A tyrosine on one of the target's strands offers a broad aromatic ring at a site otherwise rich in glycine, alanine and valine. Around it lie small loops and helices bearing acidic side chains. The target is a bacterial protein containing a HicB-like antitoxin domain of a toxin-antitoxin system, and the binder is a 92-residue minibinder.

The target sequence, which may be a single domain of the protein: MSKLLKYTVILEKGTSSYGAYVPDLPGCVAVGETKEEVLQLIQEAISFHLEDLQESGQPIPQPTSTSEIVTLSI

The starting binder: SKMMQLKGLRSVVRALEKAKRINADPSVVIMYLREMIGLIEAVKANPESSPEIDKERPDVYEAARKIARELKKQYSDPTVQRALNQVLSLVN

Here is the predicted structure of the unmutated complex.
């Protein structure tokens, strides 16, 4: 039975670069010069990470991390 | 597993090598150094042992030392420097 997995990706935006990591997949990271590049690279990195886990016979970590935006009036 | 932790650590080393090449912002480098520190701490806490792990761990630790030393020459940011010193201390 197939299942759609949704992993939270955290972006760090710099002046001239972007970084990404996946809280539920330690070591699953990407870096690049644009947001578009990094989003494509992190998607590929997630796919490789999950394939490697499956080939190693290890359990797929379930997505438990989320993110929220908190708006404050000051 | 410890092998997956070591593979994750190597992936972060590769990301830092790219960050060096593109002269990534200090905030991006700091993010990856925090990932690296967390992975090294996880490896040190993990008692799993095998011939494959015993071969891979020193190799990936040496790669982490190498990139950390290179980044110390490139980044003057004090937070980056403190994180690099922590990496070098952990993989000593």
């Amino acid at each position: 039975m197939s299942k759609l997995l949704k992993y939270t990706v955290i972006l760090e935006k710099g002046t001239s670069s972007y970084g990404a990591y996946v809280p539920d997949l330690p070591g699953c990271v990407a870096v690049g010069e644009t947001k578009e590049e990094v989003l494509q690279l992190i998607q590929e990195a997630i796919s490789f990470h999950l394939e490697d886990l499956q080939e190693s016979g290890q359990p797929i970590p379930q997505p438990t991390s989320t993110s929220e935006i908190v708006t404050l009036s000051i | 597993s410890k092998m997956m932790q070591l593979k994750g650590l190597r992936s972060v080393v590769r990301a830092l090598e790219k960050a060096k090449r593109i002269n990534a912002d200090p905030s991006v480098v700091i993010m990856y150094l925090r990932e690296m520190i967390g992975l090294i701490e996880a490896v040190k806490a993990n008692p799993e042992s095998s011939p494959e792990i015993d071969k891979e761990r020193p190799d990936v630790y040496e790669a982490a030392r190498k990139i950390a030393r290179e980044l110390k020459k490139q980044y003057s940011d004090p937070t980056v420097q403190r994180a690099l010193n922590q990496v070098l201390s952990l993989v000593n």

Each round makes substitutions in the baseline, the best design so far, and "position" always refers to the binder. All structures and effects here come from computational predictions assessed at the interface, and none is measured.

## Round 1: positions 31 and 35

Is a variant with M to R at position 31 and E to I at position 35 worth synthesizing for tighter binding? No, it is predicted to bind worse.

The binder's M31, on helix 2, lies across target E12, G19, A20 and Y21. Arginine forms a salt bridge with E12 but gives up G19 and A20, while the new isoleucine meets target Y21. Binder S27 also loses its hydrogen bond to E12. The charge pair may not repay the lost packing, though either substitution could be responsible.

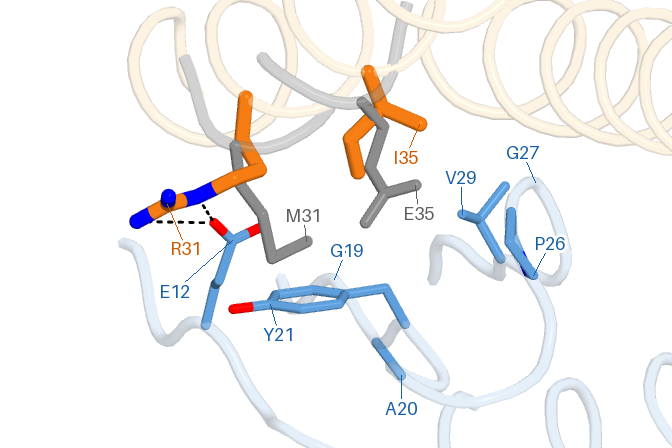
M to R at position 31 and E to I at position 35, with old side chains gray, new ones orange and target residues, including E12 and Y21, blue. The close-ups each come from a single predicted structure, whose polar contacts are dashed; the text counts only contacts that most of the models share.

## Round 2: position 8

Does G to T at position 8 sacrifice binding strength? Yes, predicted strength falls.

This glycine on helix 1 only grazes target P26 and G27. Threonine rests against G27, but contacts shift elsewhere: binder V12 loses target V29, and binder L39 loses target P26. A side chain that branches so near the backbone may nudge the helix out of place.

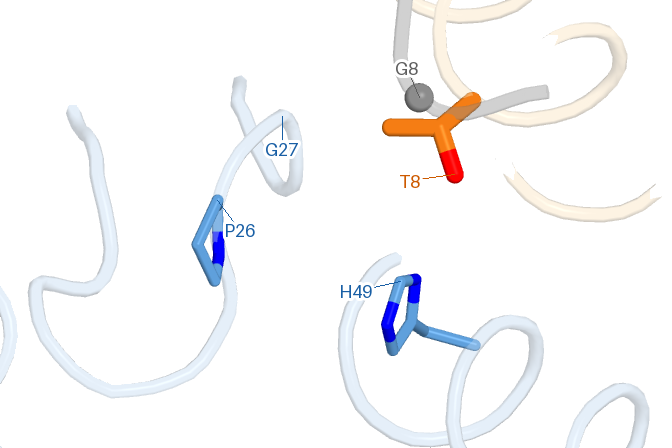
G to T at position 8, beside target P26, G27 and H49.

## Round 3: positions 4 and 15

What do M to N at position 4 and A to M at position 15 do to affinity? They lower it sharply in the prediction.

In the baseline, binder M4 leans on target L53, and binder A15 sits just off target V29 and V31. The variant has no reliable bound structure to inspect. Methionine might crowd the valines, or asparagine might give up useful nonpolar contact.

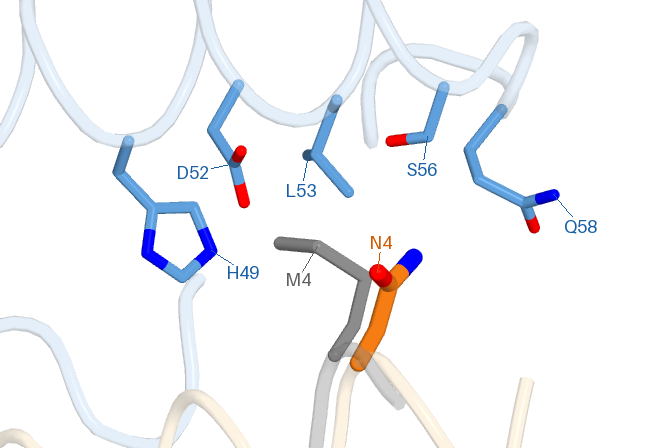
M to N at position 4, near target H49, D52 and L53.

## Round 4: positions 27 and 31

With S to P at position 27 and M to W at position 31, does the binder become less sticky? Yes, it is predicted to be far less sticky.

The original serine hydrogen-bonds to target E12, and the methionine covers the neighbouring strand surface. Proline removes that hydroxyl, and tryptophan puts a large, rigid ring where a flexible chain fits. Either could do harm, but the modelled complex is too uncertain to say which.

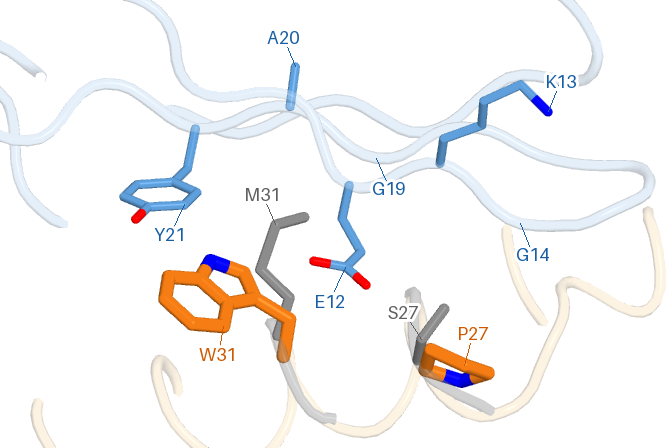
S to P at position 27 and M to W at position 31, with target E12, G19, A20 and Y21.

## Round 5: positions 18 and 31

Do K to Y at position 18 and M to I at position 31 make a weaker or stronger partner? A much weaker one, the prediction suggests.

Binder K18 lies along target V31, hydrogen-bonds to its backbone and forms a salt bridge with target E37. Tyrosine cannot supply that charge, and isoleucine lacks methionine's reach. Both explanations are inferences, since the variant cannot be placed on the target with confidence.

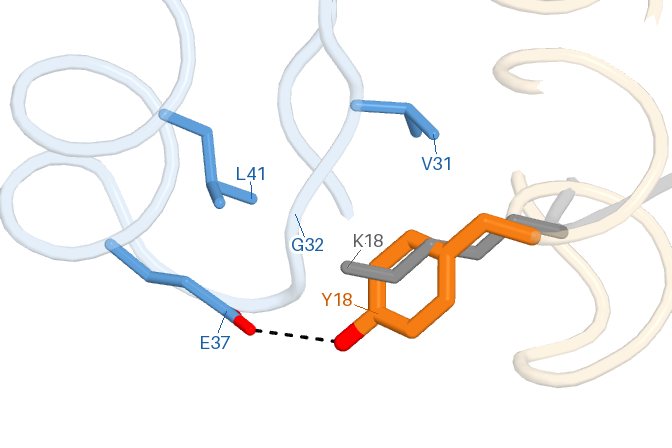
K to Y at position 18, near target V31, E37 and L41.

## Round 6: positions 15 and 39

Is the binder worse than the baseline after A to S at position 15 and L to Y at position 39? Yes, it is expected to bind far worse.

Serine brings a polar group toward the target's valines, while tyrosine enlarges a side chain that already reaches target P26. No dependable binding arrangement emerges, so the blame cannot be divided. The starting design is still the baseline.

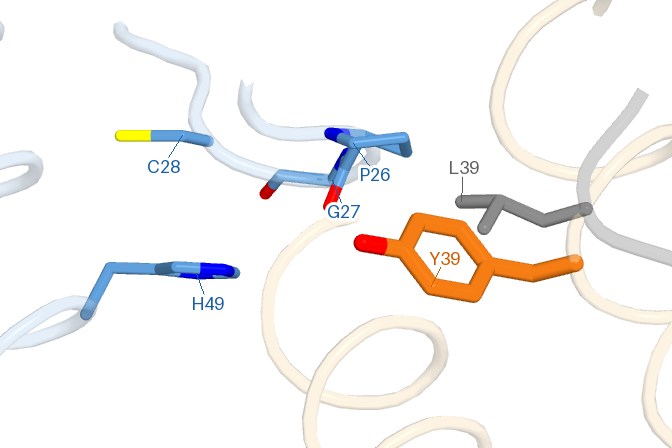
L to Y at position 39, beside target P26, G27 and C28.

## Round 7: positions 19 and 28

Is a variant with A to S at position 19 and V to I at position 28 worth making for tighter binding? Likely yes, as predicted binding improves.

Binder V28 contacts target S17 and Y18. Isoleucine, one carbon larger, keeps both and extends to target E12 and G19. Position 19 only brushes target V31 before and after, and binder Y32 loses its hydrogen bond to that valine's backbone. Fuller packing might explain the gain, but neither substitution is tested alone here. Both enter the baseline.

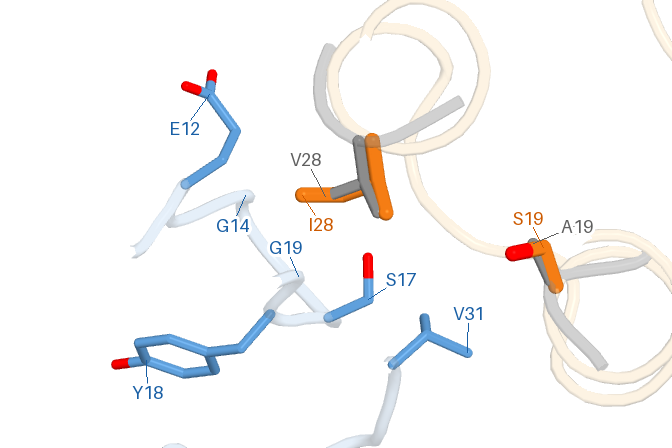
A to S at position 19 and V to I at position 28, with target E12, S17, Y18, G19 and V31.

## Round 8: position 32

Does Y to L at position 32 sacrifice binding strength? No, computed strength improves greatly.

The tyrosine, on helix 2, hydrogen-bonds to the backbone of target A20 and A30 and presses against target V29 and V31. Leucine keeps only V29, but its neighbours gain: binder I28 reaches V31, and binder E35 settles against target Y21 and V29. Accommodating tyrosine's hydroxyl may cost more than its hydrogen bonds return, with a nonpolar side chain letting the helix sit better. Leucine is carried forward.

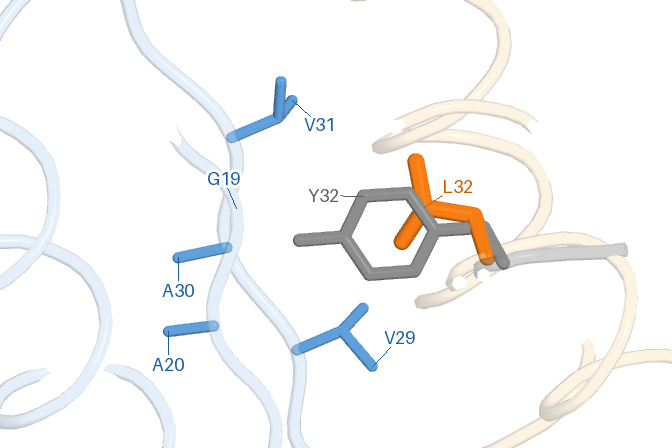
Y to L at position 32, facing target A20, V29, A30 and V31.

## Round 9: position 28

What does I to V at position 28 do to affinity? It leaves predicted affinity about the same.

Valine retains target S17, Y18 and G19 but lets go of E12 and V31, while binder M31 picks up E12. The extra carbon seems dispensable with leucine at position 32, which cautions against crediting isoleucine alone for round 7. The baseline keeps I28.

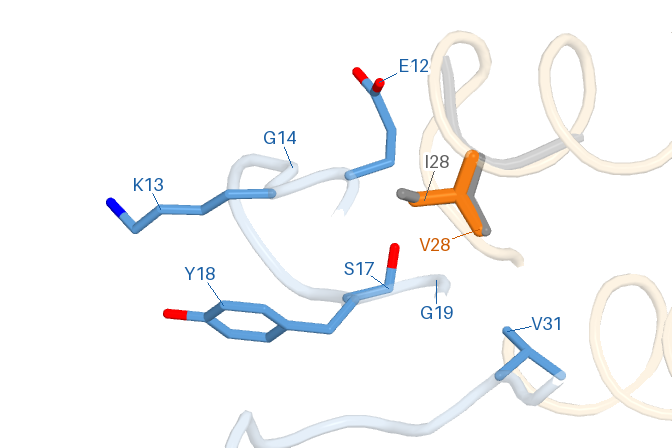
I to V at position 28, with target E12, S17, Y18, G19 and V31.

## Round 10: position 28 again

With I to P at position 28, does the binder become less sticky? No, it is modelled as about equally sticky.

Proline contacts only target S17 and Y18. Elsewhere, binder S27 gains a hydrogen bond to the backbone of target K13, and binder M31 and L32 reach target E12 and V31 respectively. These gains may compensate, and proline is often tolerated near the start of a helix. The baseline stands.

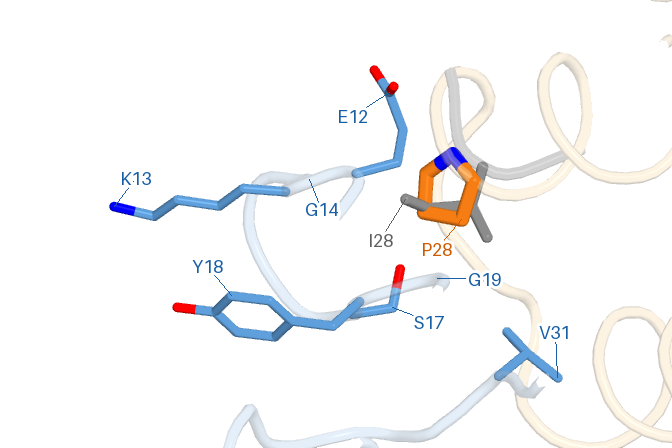
I to P at position 28, near target K13, S17 and Y18.

## Round 11: position 8

Does G to Q at position 8 make a weaker or stronger partner? Apparently neither, going by the prediction.

Where glycine scarcely meets target G27, glutamine contacts it and hydrogen-bonds to target H49 and the backbone of target P26. Those bonds may only repay the cost of shedding water and fixing a flexible chain. Unlike threonine, glutamine is unbranched near the backbone, which could explain why it is tolerated. Glycine stays.

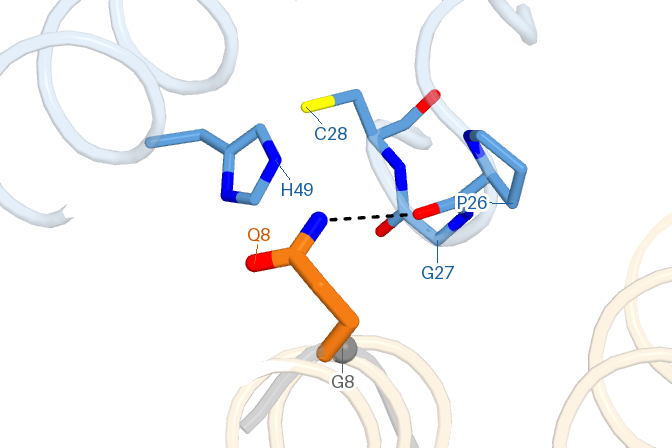
G to Q at position 8, beside target P26, G27 and H49.

## Round 12: position 32

Is the binder worse than the baseline after L to F at position 32? No, it is predicted to bind about as well.

Phenylalanine spreads from target V29 onto A30 and V31, while binder I28 and E35 lose the packing they gained in round 8. Because a ring does about as well as leucine even so, tyrosine's hydroxyl looks like a more probable liability than its ring. Leucine remains.

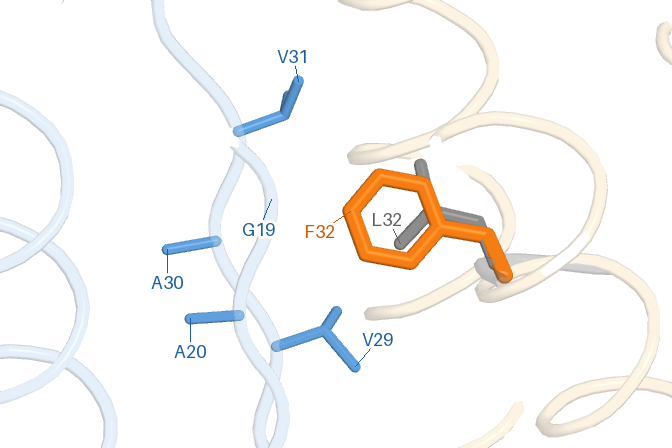
L to F at position 32, facing target V29, A30 and V31.

## Round 13: positions 4 and 27

Is a variant with M to E at position 4 and S to E at position 27 worth synthesizing for tighter binding? Probably not, since computed binding looks unchanged.

Binder M4 now lies against target H49, D52 and L53. Glutamate keeps L53 and meets target Q58, which loses its hydrogen bonds to binder S1. At position 27, glutamate makes closer contact with target E12 than serine does, though like charges are unlikely to help. Neither substitution is kept.

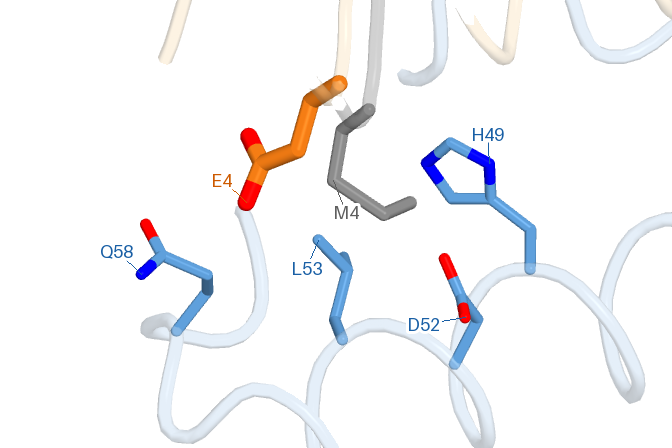
M to E at position 4, with target H49, D52, L53 and Q58.

## Round 14: positions 4 and 35

Do M to Q at position 4 and E to Q at position 35 sacrifice binding strength? No, predicted strength is preserved.

Binder Q4 stays against target L53 and hydrogen-bonds to target D52. Binder Q35 still contacts target Y21 and V29 but lacks glutamate's hydrogen bond to the backbone of target G27. The charge at position 35 therefore seems optional. The baseline is unchanged.

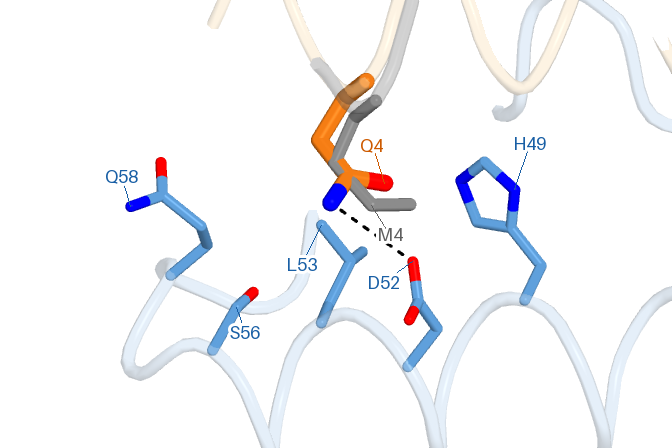
M to Q at position 4, near target D52, L53 and Q58.

## Round 15: position 24

What does A to V at position 24 do to affinity? Expected affinity hardly moves.

This alanine, in the loop between the binder's first two helices, skims target S17 and V31. Valine makes firmer contact with S17, and binder L32 reaches V31, but binder I22 loses target E33. The trade appears even, and alanine stays.

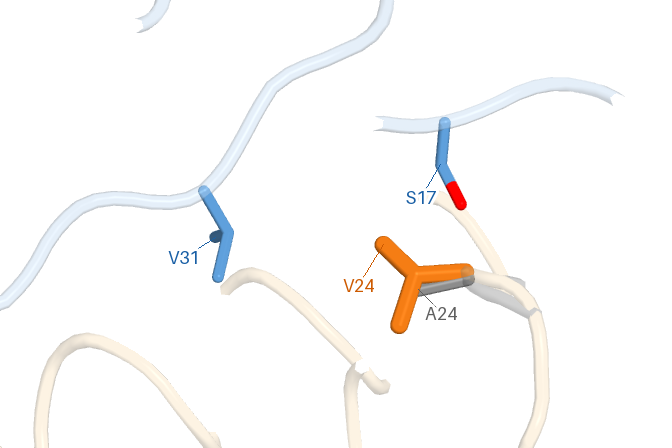
A to V at position 24, beside target S17 and V31.

## Round 16: positions 15 and 39

With A to G at position 15 and L to F at position 39, does the binder become less sticky? Yes, it is less sticky in the prediction.

Phenylalanine keeps target P26 and adds G27, while glycine loses alanine's faint contact with target V29. The contacts do not clearly explain the decline. Glycine may destabilize helix 1, or the ring may suit the target loop poorly. Both substitutions are dropped.

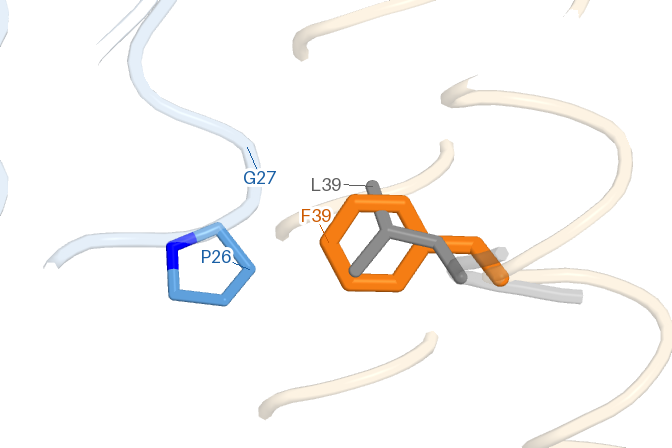
L to F at position 39, next to target P26 and G27.

## The resulting design

The best design comes from round 8 and is predicted to bind far better than the start. It carries A to S at position 19, V to I at position 28 and Y to L at position 32.

Its sequence: SKMMQLKGLRSVVRALEKSKRINADPSIVIMLLREMIGLIEAVKANPESSPEIDKERPDVYEAARKIARELKKQYSDPTVQRALNQVLSLVN

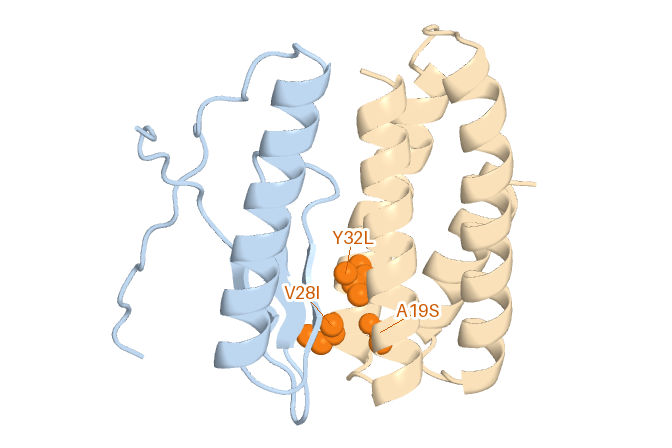
The whole final complex, with the target pale blue, the binder pale orange and side chains that differ from the start as orange spheres.

## What this target wants

The predictions favor nonpolar side chains from helix 2 against the target's strands. The clearest preference is at position 32, facing target V29, where leucine or phenylalanine is favored over tyrosine. Position 28 accepts isoleucine, valine or proline, and position 35 accepts glutamate or glutamine.

Around that core, binder K18 supplies a positive charge for target E37, and binder D25 hydrogen-bonds to the target loop from T15 to S17. Binder V12 and I22 add nonpolar contact. Of these, only K18 is ever substituted, so their value is largely read from the models. Position 4 tolerates methionine, glutamate or glutamine, each long enough to reach target L53.

The predictions also favor keeping the binder's small A15, flexible M31 and aliphatic L39. Every variant that changes one of them fares worse, although always with a second substitution present. The best-isolated things to avoid are threonine at position 8 and tyrosine at position 32, even though that tyrosine offers hydrogen bonds to the target.